A binder for this site has to satisfy two kinds of surface at once. The middle is a loop of small residues, alanine, valine, serine and glycine, which offers shallow grease and exposed backbone but few large side chains to grip. Around it lie charges of both signs, with acidic residues on one side and lysine and arginine on another. The binder must therefore fit closely in the centre and match charge at the edges. The target is 6-O-methylguanine-DNA methyltransferase from Debaryomycetaceae, and the binder is an antibody Fv with a heavy chain (HC) and a light chain (LC).

Both the structures and the outcomes described here are computed, the outcomes coming from interface scores on predicted structures; none has been measured at the bench.

Target sequence: MRLTDESKAFHFGVYSIVFQIPYGKVTSYGHIAYLLNKPQNSRQVGSSLKHCSFIISQLNENLDPSNSDWLNVNELPWWRVVSSSGKISPREANGQYIQRDKLLQENVAVSEGHMVDMDEYGWFPEDINY

Starting antibody, HC then LC: VH: QVQLKQSDAELVKPGASVKISCKASGYNFTQYLLHWVKQKPEQGLDWIGYILPNSGKAKYNEKFKDKVTLTADKSSSTASMHLNSLTSEDSAVYFCKRDEYGISYWGQGTTLTVSS VL: DILMTQSHKFMSTSVGDRVSITCKASQDIEDVLAWYQQKPGRSPKVLIYSASTRHTGVPDRFTGSGSGTDFTLTISNVQSEDLTDYFCQQLFTLEDTFGVGTKLELK

Folding the sequences together gives this model.
Amino acid sequence: MRLTDESKAFHFGVYSIVFQIPYGKVTSYGHIAYLLNKPQNSRQVGSSLKHCSFIISQLNENLDPSNSDWLNVNELPWWRVVSSSGKISPREANGQYIQRDKLLQENVAVSEGHMVDMDEYGWFPEDINY
Amino acid sequence: QVQLKQSDAELVKPGASVKISCKASGYNFTQYLLHWVKQKPEQGLDWIGYILPNSGKAKYNEKFKDKVTLTADKSSSTASMHLNSLTSEDSAVYFCKRDEYGISYWGQGTTLTVSS
Amino acid sequence: DILMTQSHKFMSTSVGDRVSITCKASQDIEDVLAWYQQKPGRSPKVLIYSASTRHTGVPDRFTGSGSGTDFTLTISNVQSEDLTDYFCQQLFTLEDTFGVGTKLELK
């Protein structure tokens, strides 16, 4: 499927913001959408992260890894994004436990209900450069 | 096999301090929270708090925050609970526990008796 | 804070009977609830986790049901060794909370 220039800009913005989430912190899909000035697009943020391997391959097309716009999908800290309530999204095949384990490795506590305390671990800047 | 082995029973005098330990084996000590729970004889269970063993960061139930300090030693896979200024109200069995996929693994318990 | 309420501290029964112990959460905890059996001087033993999943080695006369806020542990064909303490625990949040327990006694 072909990505439009506007769609590519949206996805690049999502990944740029996600790369800036501090170690040991989380943010929400809705807050990323807010930072992009697209506050109704939290589902599209989730879709962007779900399909990040394909979308990043399209964004990297004709770019060399030395280019400043080149994105390393293997370093994208996707696990630092949760719902506004702190819930880890349901995932196929133990995906919630993979995200839980990555968060615990960063000293972010996760309950057996897959909940993160957003008051303690939340990162919610009012604006950001991306 | 997951195992949590706690230190032996303690008999101490009021005003003293005590350390109760919990040695973990059979899993990666830093990948799971460790909880502490108090049970007085013939009574319910009170959650004391948890520790993140990798960082040593802990969170406490409000009623225990001035009584208890939780620590963890990654090199020995041992968590410890320090209780200060002991009174008869601190006499109880203390458990460490670790949760995994909805299942809790409990230590055998450590009986603390505070007696004059 | 989530409160876990067991409405009966004591229940009387006879060997061979069917008994149901209830637990109510003050808010929706999905199915993230465990049932424990505890004999005097022993650590709690998991009977049921995820509200309805029987732990390995637990007899099939123990069944768990419910979700959300209302949960039930049912013991069919009660045996003499079942006459002990039972309590629930929610694991939905990081602040563990427990029911006060129900003691099952011989009638």

Residues are numbered sequentially along each chain, not by an antibody scheme. In the starting model, HC Leu33, Tyr50 and Leu52 cover target Ala109, while HC Lys57 and Lys59 form salt bridges with target Glu120 and Asp117. HC Tyr101 lies against target Tyr97. On the other chain, LC Leu91 and Phe92 hold the loop from Ser111 to Gly113 largely through backbone hydrogen bonds, LC Leu94 covers Ala109 to Ser111, and LC Glu30 pairs with target Lys87. Each round edits the working design, which changes only when an edit ranks higher.

The first round makes the edit LC T93N, which is predicted to be neutral, so the starting antibody remains the working design. Thr93 is in CDR-L3 and only grazes target Ser111; Asn93 does the same. Both side chains are polar and of modest size, so the swap probably offers the target little that is new. The model also shows an extra backbone hydrogen bond from neighbouring LC Phe92 to Gly113, without a clear gain in rank.

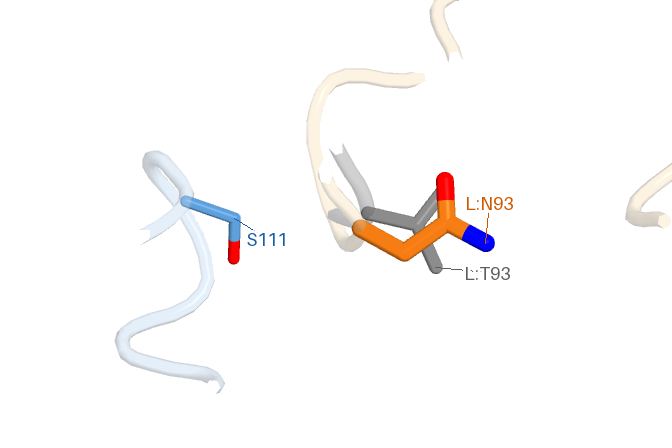
LC T93N in close-up, with the old side chain in gray, the new one in orange and target Ser111 in blue. Here and below, any dashes link polar atoms that lie close in one sampled model; the discussion ignores those that don't recur across predictions.

Round two pairs two light-chain edits, E30I/T93V, and together they are predicted to impair binding; the starting antibody stays in place. Glu30, in CDR-L1, forms a salt bridge with target Lys87. Ile30 carries no charge and keeps only a glancing contact with that lysine, so the loss of charge pairing is a likely reason for the drop. Val93 still brushes Ser111 and now Met115 as well. The pair alone cannot divide the blame.

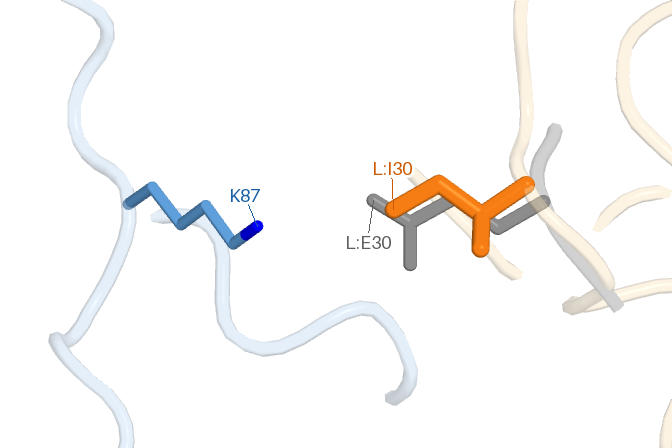
LC E30I in close-up, with target Lys87.

Round three tests LC T93V by itself, and it is computed to be neutral, leaving the working design unchanged. Val93 makes the same light contacts with Ser111 and Met115 as it did in the pair. Since this edit costs little alone, the previous drop points towards E30I, although an interaction between the two edits remains possible. Exchanging a polar side chain for a greasy one of similar size seems to matter little at this lightly used position.

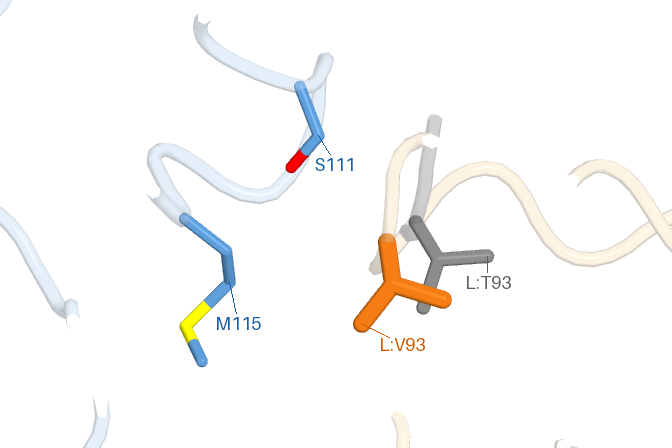
LC T93V in close-up, with target Ser111 and Met115.

The next round turns to CDR-H2 with HC K57R, and again the predicted rank hardly moves, so the edit is not carried forward. Lys57 forms a salt bridge with target Glu120. Arg57 keeps that salt bridge and also lies against the same glutamate. Both side chains are long and positively charged, which probably explains why one can stand in for the other.

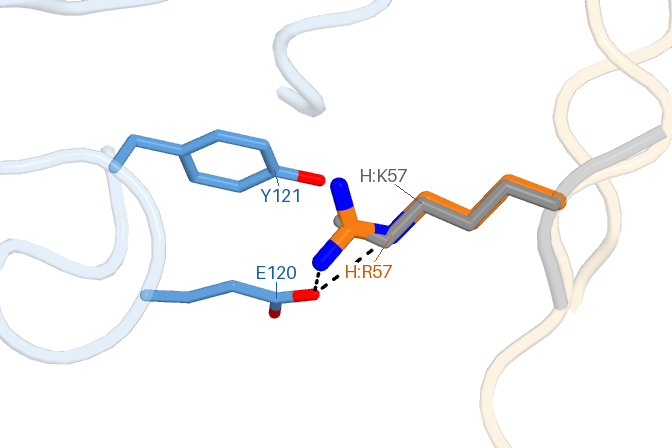
HC K57R in close-up, with target Glu120 and Tyr121.

Round five makes the edit HC Y101R in CDR-H3. It is predicted to improve binding and becomes the working design. Tyr101 rests on target Tyr97, and its backbone hydrogen-bonds to Glu112. Arg101 keeps both contacts and adds a hydrogen bond to target Asn94. A long, polar, charged side chain may suit this spot because it can cover the tyrosine and still meet a polar neighbour. HC Gln31 also gains a backbone hydrogen bond to target Arg100, so the new side chain may not account for the whole gain.

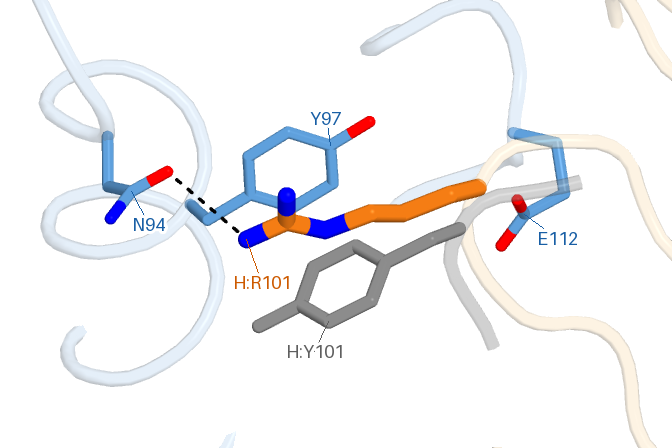
HC Y101R in close-up, with target Asn94, Tyr97 and Glu112.

Now the working design, with Arg101 in place, receives LC L91Y. The edit is computed to be strongly unfavorable and is dropped. Leu91 sits against target Glu112 and shares backbone hydrogen bonds with Glu112 and Gly113. Tyr91 still touches Glu112 but keeps only the backbone bond to Gly113. Contacts elsewhere go too: LC Val32 no longer covers Glu112, and HC Tyr32 leaves Arg100. The larger aromatic ring is probably a poor fit where leucine sits close to the loop.

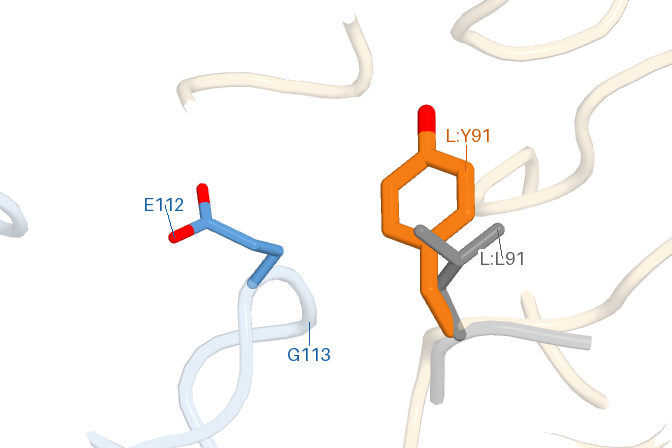
LC L91Y in close-up, with target Glu112 and Gly113.

Round seven edits both chains at once, HC S55T/LC L94I, and the pair is predicted to be neutral; the working design keeps Ser55 and Leu94. Thr55 stays against target Asn107 and gains a hydrogen bond to it, while Ile94 covers the same Ala109, Val110 and Ser111 as leucine did. Both replacements are close in character to the originals, which fits the flat result. Some heavy-chain contacts shift, with Tyr50 gaining a hydrogen bond to Tyr121 and Leu52 losing Ala109, to no clear net effect.

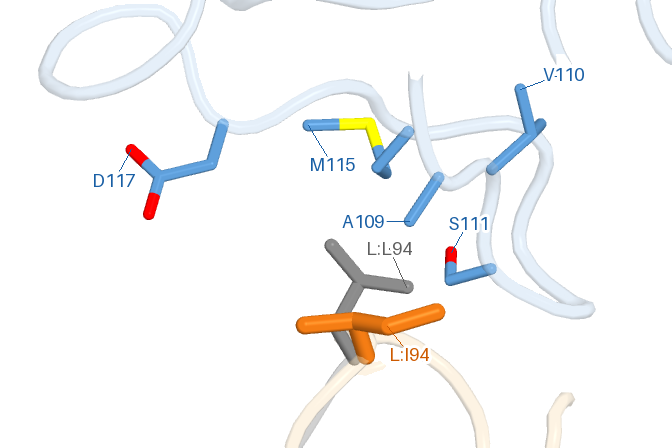
LC L94I in close-up, with target Ala109, Val110, Ser111, Met115 and Asp117.

Another light-chain pair follows, T53N/T93I. It ranks higher than the working design and replaces it. The contacts do not explain why. Residue 53, in CDR-L2, has no steady contact with the target before or after, and Ile93 only grazes Ser111, as Thr93 did. On the heavy chain, Glu100 gains a salt bridge with target Arg100, while Gln31 and Tyr32 lose their contacts with that same arginine. Neither edit has been tried alone, so the credit stays with the pair.

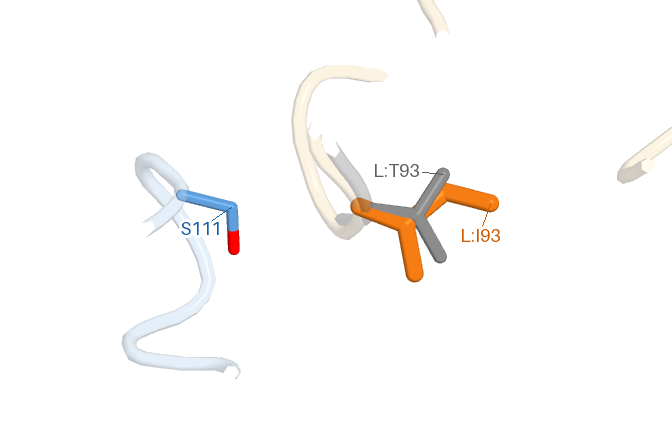
LC T93I in close-up, with target Ser111.

HC L52I is the next edit, and it is predicted to make no real difference, so Leu52 stays. In CDR-H2, Leu52 covers target Asn107 and Ala109; Ile52 keeps Asn107 but loses steady contact with Ala109. The two side chains are equally greasy and alike in size, which may be why the change is tolerated. The Glu100 salt bridge disappears in this model, while the Gln31 backbone bond to Arg100 returns.

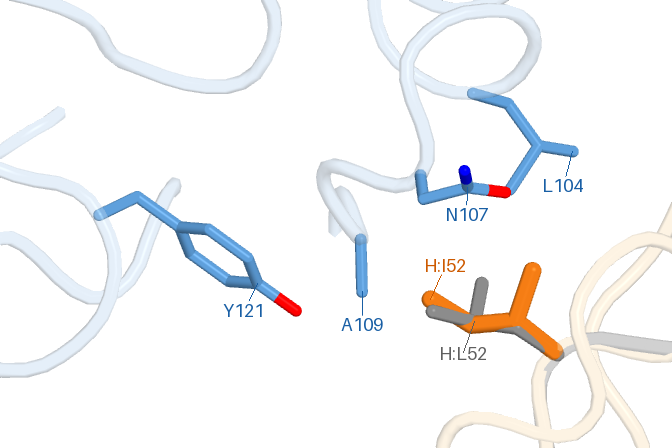
HC L52I in close-up, with target Leu104, Asn107, Ala109 and Tyr121.

Round ten puts two original residues back, HC R101Y/LC I93T, and the pair is predicted to diminish binding greatly. The working design keeps Arg101 and Ile93. Tyr101 still covers Tyr97 and keeps its backbone bond to Glu112, but the hydrogen bond to Asn94 is gone, as is the HC Glu100 salt bridge with Arg100. Losing arginine's charge and polar reach is a plausible cause, in keeping with the earlier gain from Y101R. The share owed to residue 93 cannot be separated.

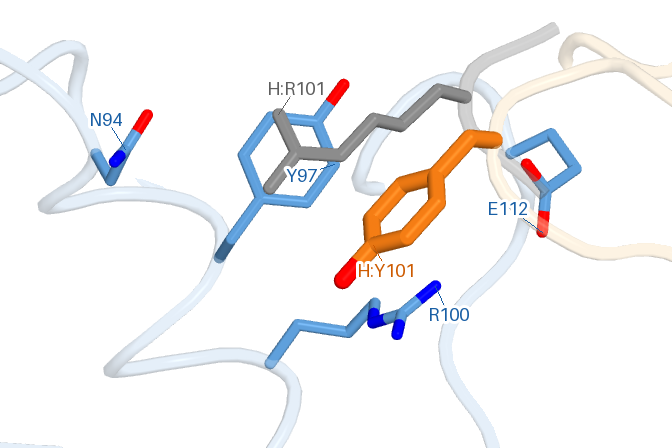
HC R101Y in close-up, with target Asn94, Tyr97, Arg100 and Glu112.

With LC L94T, the model predicts a benefit, and the edit joins the working design. Leu94 spreads over Ala109, Val110 and Ser111, whereas Thr94 keeps only Ser111. A smaller, polar side chain may suit the serine better than leucine does, even with less greasy contact. The surroundings shift both ways: HC Gln31 and Tyr32 regain Arg100, but the Glu100 salt bridge and the Arg101 bond to Asn94 are lost. Neither of those two polar contacts, then, seems indispensable to a good rank.

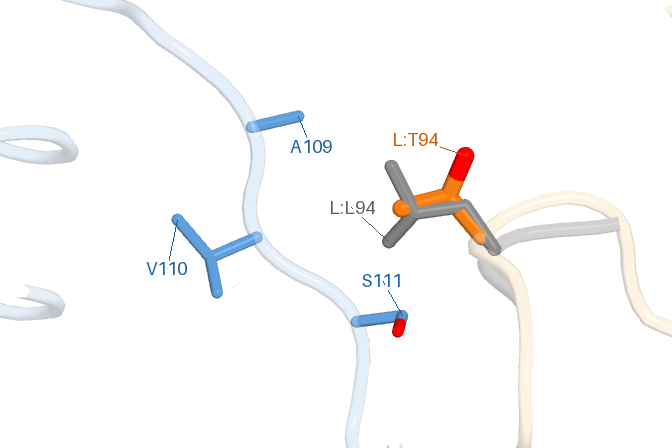
LC L94T in close-up, with target Ala109, Val110 and Ser111.

The edit HC N54Q comes next and is computed to be neutral, so Asn54 remains. Asn54 makes light contact with target Gln105 and Asn107, and Gln54 touches only Asn107. The two share the same amide chemistry, and neither is held firmly, so little seems to depend on the extra length.

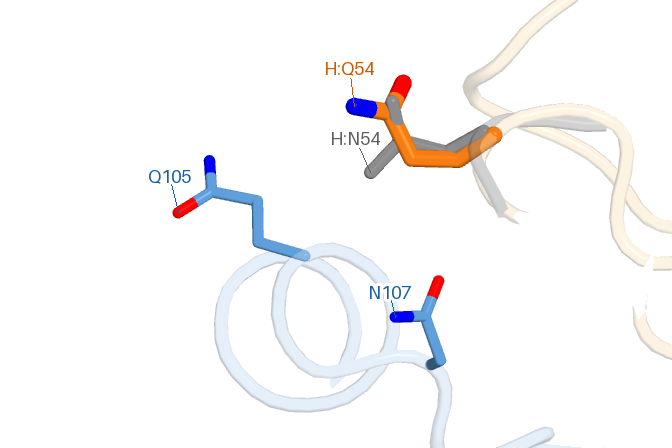
HC N54Q in close-up, with target Gln105 and Asn107.

HC L52I returns, this time alongside Thr94, and once more it ranks about level with the working design, which is kept. Here Ile52 retains both Asn107 and Ala109, though HC Tyr32 loses its place against Arg100. Two different backgrounds now give the same answer, which suggests that either branched greasy side chain will serve.

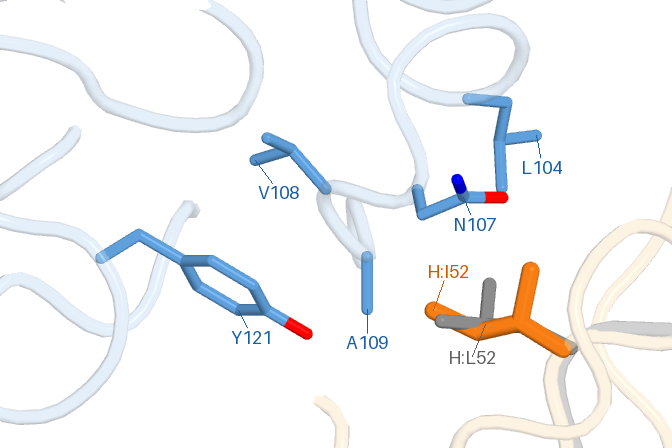
HC L52I in close-up, with target Leu104, Asn107, Val108, Ala109 and Tyr121.

HC S55A follows, and it too is predicted to be neutral; Ser55 stays. Ser55 touches target Asn107 and hydrogen-bonds to it. Ala55 has no hydroxyl, yet it stays against Asn107, and the model shows a hydrogen bond from its backbone instead. That substitution may be why losing the polar group costs so little.

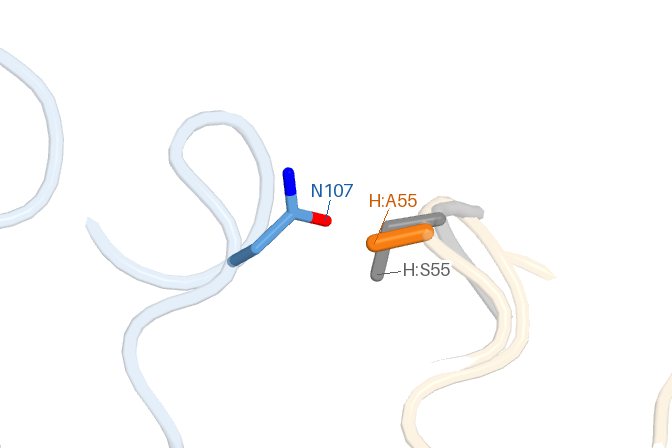
HC S55A in close-up, with target Asn107.

Round fifteen combines two CDR-H2 edits, L52A/S55D, and is computed to be highly deleterious, so neither is kept. Ala52 loses all steady contact with the target, including Asn107 and Ala109. Asp55 still meets Asn107 through hydrogen bonds and close contact, and the Asn54 side chain gains a hydrogen bond to the backbone of Gln105. The lost greasy cover at 52 is the clearest suspect, but the new negative charge at 55 cannot be cleared, since neither edit is tested alone.

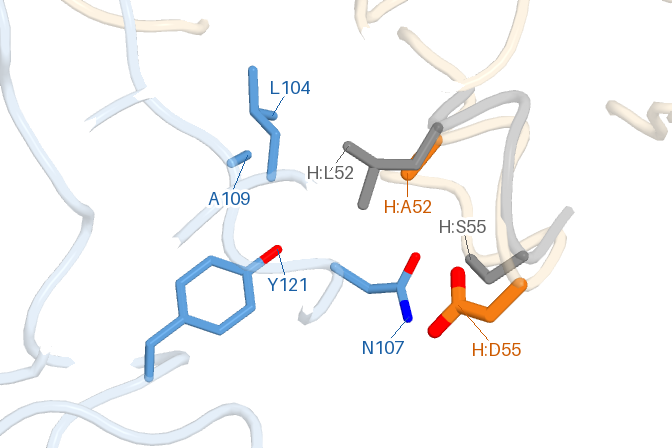
HC L52A/S55D in close-up, with target Leu104, Asn107, Ala109 and Tyr121.

The overall best is therefore the design that carries HC Y101R and LC T53N, T93I and L94T. It is predicted to rank far above the starting antibody.

Final antibody, HC then LC: VH: QVQLKQSDAELVKPGASVKISCKASGYNFTQYLLHWVKQKPEQGLDWIGYILPNSGKAKYNEKFKDKVTLTADKSSSTASMHLNSLTSEDSAVYFCKRDERGISYWGQGTTLTVSS VL: DILMTQSHKFMSTSVGDRVSITCKASQDIEDVLAWYQQKPGRSPKVLIYSASNRHTGVPDRFTGSGSGTDFTLTISNVQSEDLTDYFCQQLFITEDTFGVGTKLELK

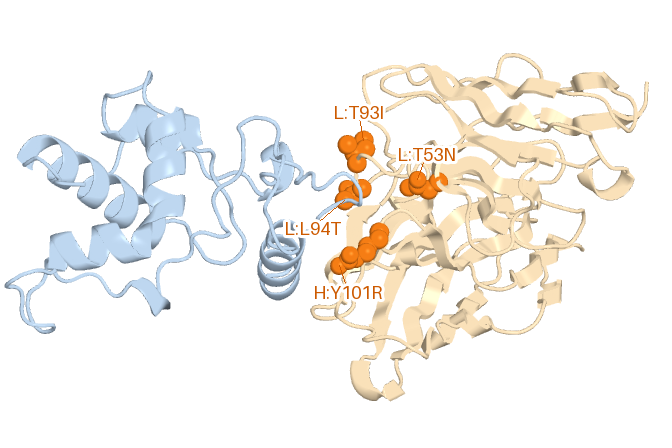
The whole final complex, with the target in pale blue, the binder in pale orange and the side chains that differ from the start as orange spheres.

What does this target want from a binder? The predictions favor a greasy, mid-sized side chain at HC 52, over Asn107 and Ala109: leucine and isoleucine rank alike, while alanine appears only in a pair that falls badly. At HC 101, beside Tyr97, they favor arginine over tyrosine, though the hydrogen bond to Asn94 is not essential. HC 57 wants a long positive side chain to face Glu120, and lysine or arginine will do. HC Lys59, never varied, pairs with acidic residues in the same way.

On the light chain, the predictions favor keeping leucine at 91, where tyrosine is costly, and a negative charge at 30 to face Lys87, with the caution that its loss was seen only in a pair. At 94, small and polar threonine ranks above leucine beside Ser111. HC 54 and 55 tolerate modest changes, but aspartate at 55 remains under suspicion. LC 93 accepts several side chains, and the benefit of isoleucine there cannot be separated from the edit at 53. Above all, the predictions warn against crowding the central loop, stripping greasy cover from Ala109 and giving up charge pairs at the rim.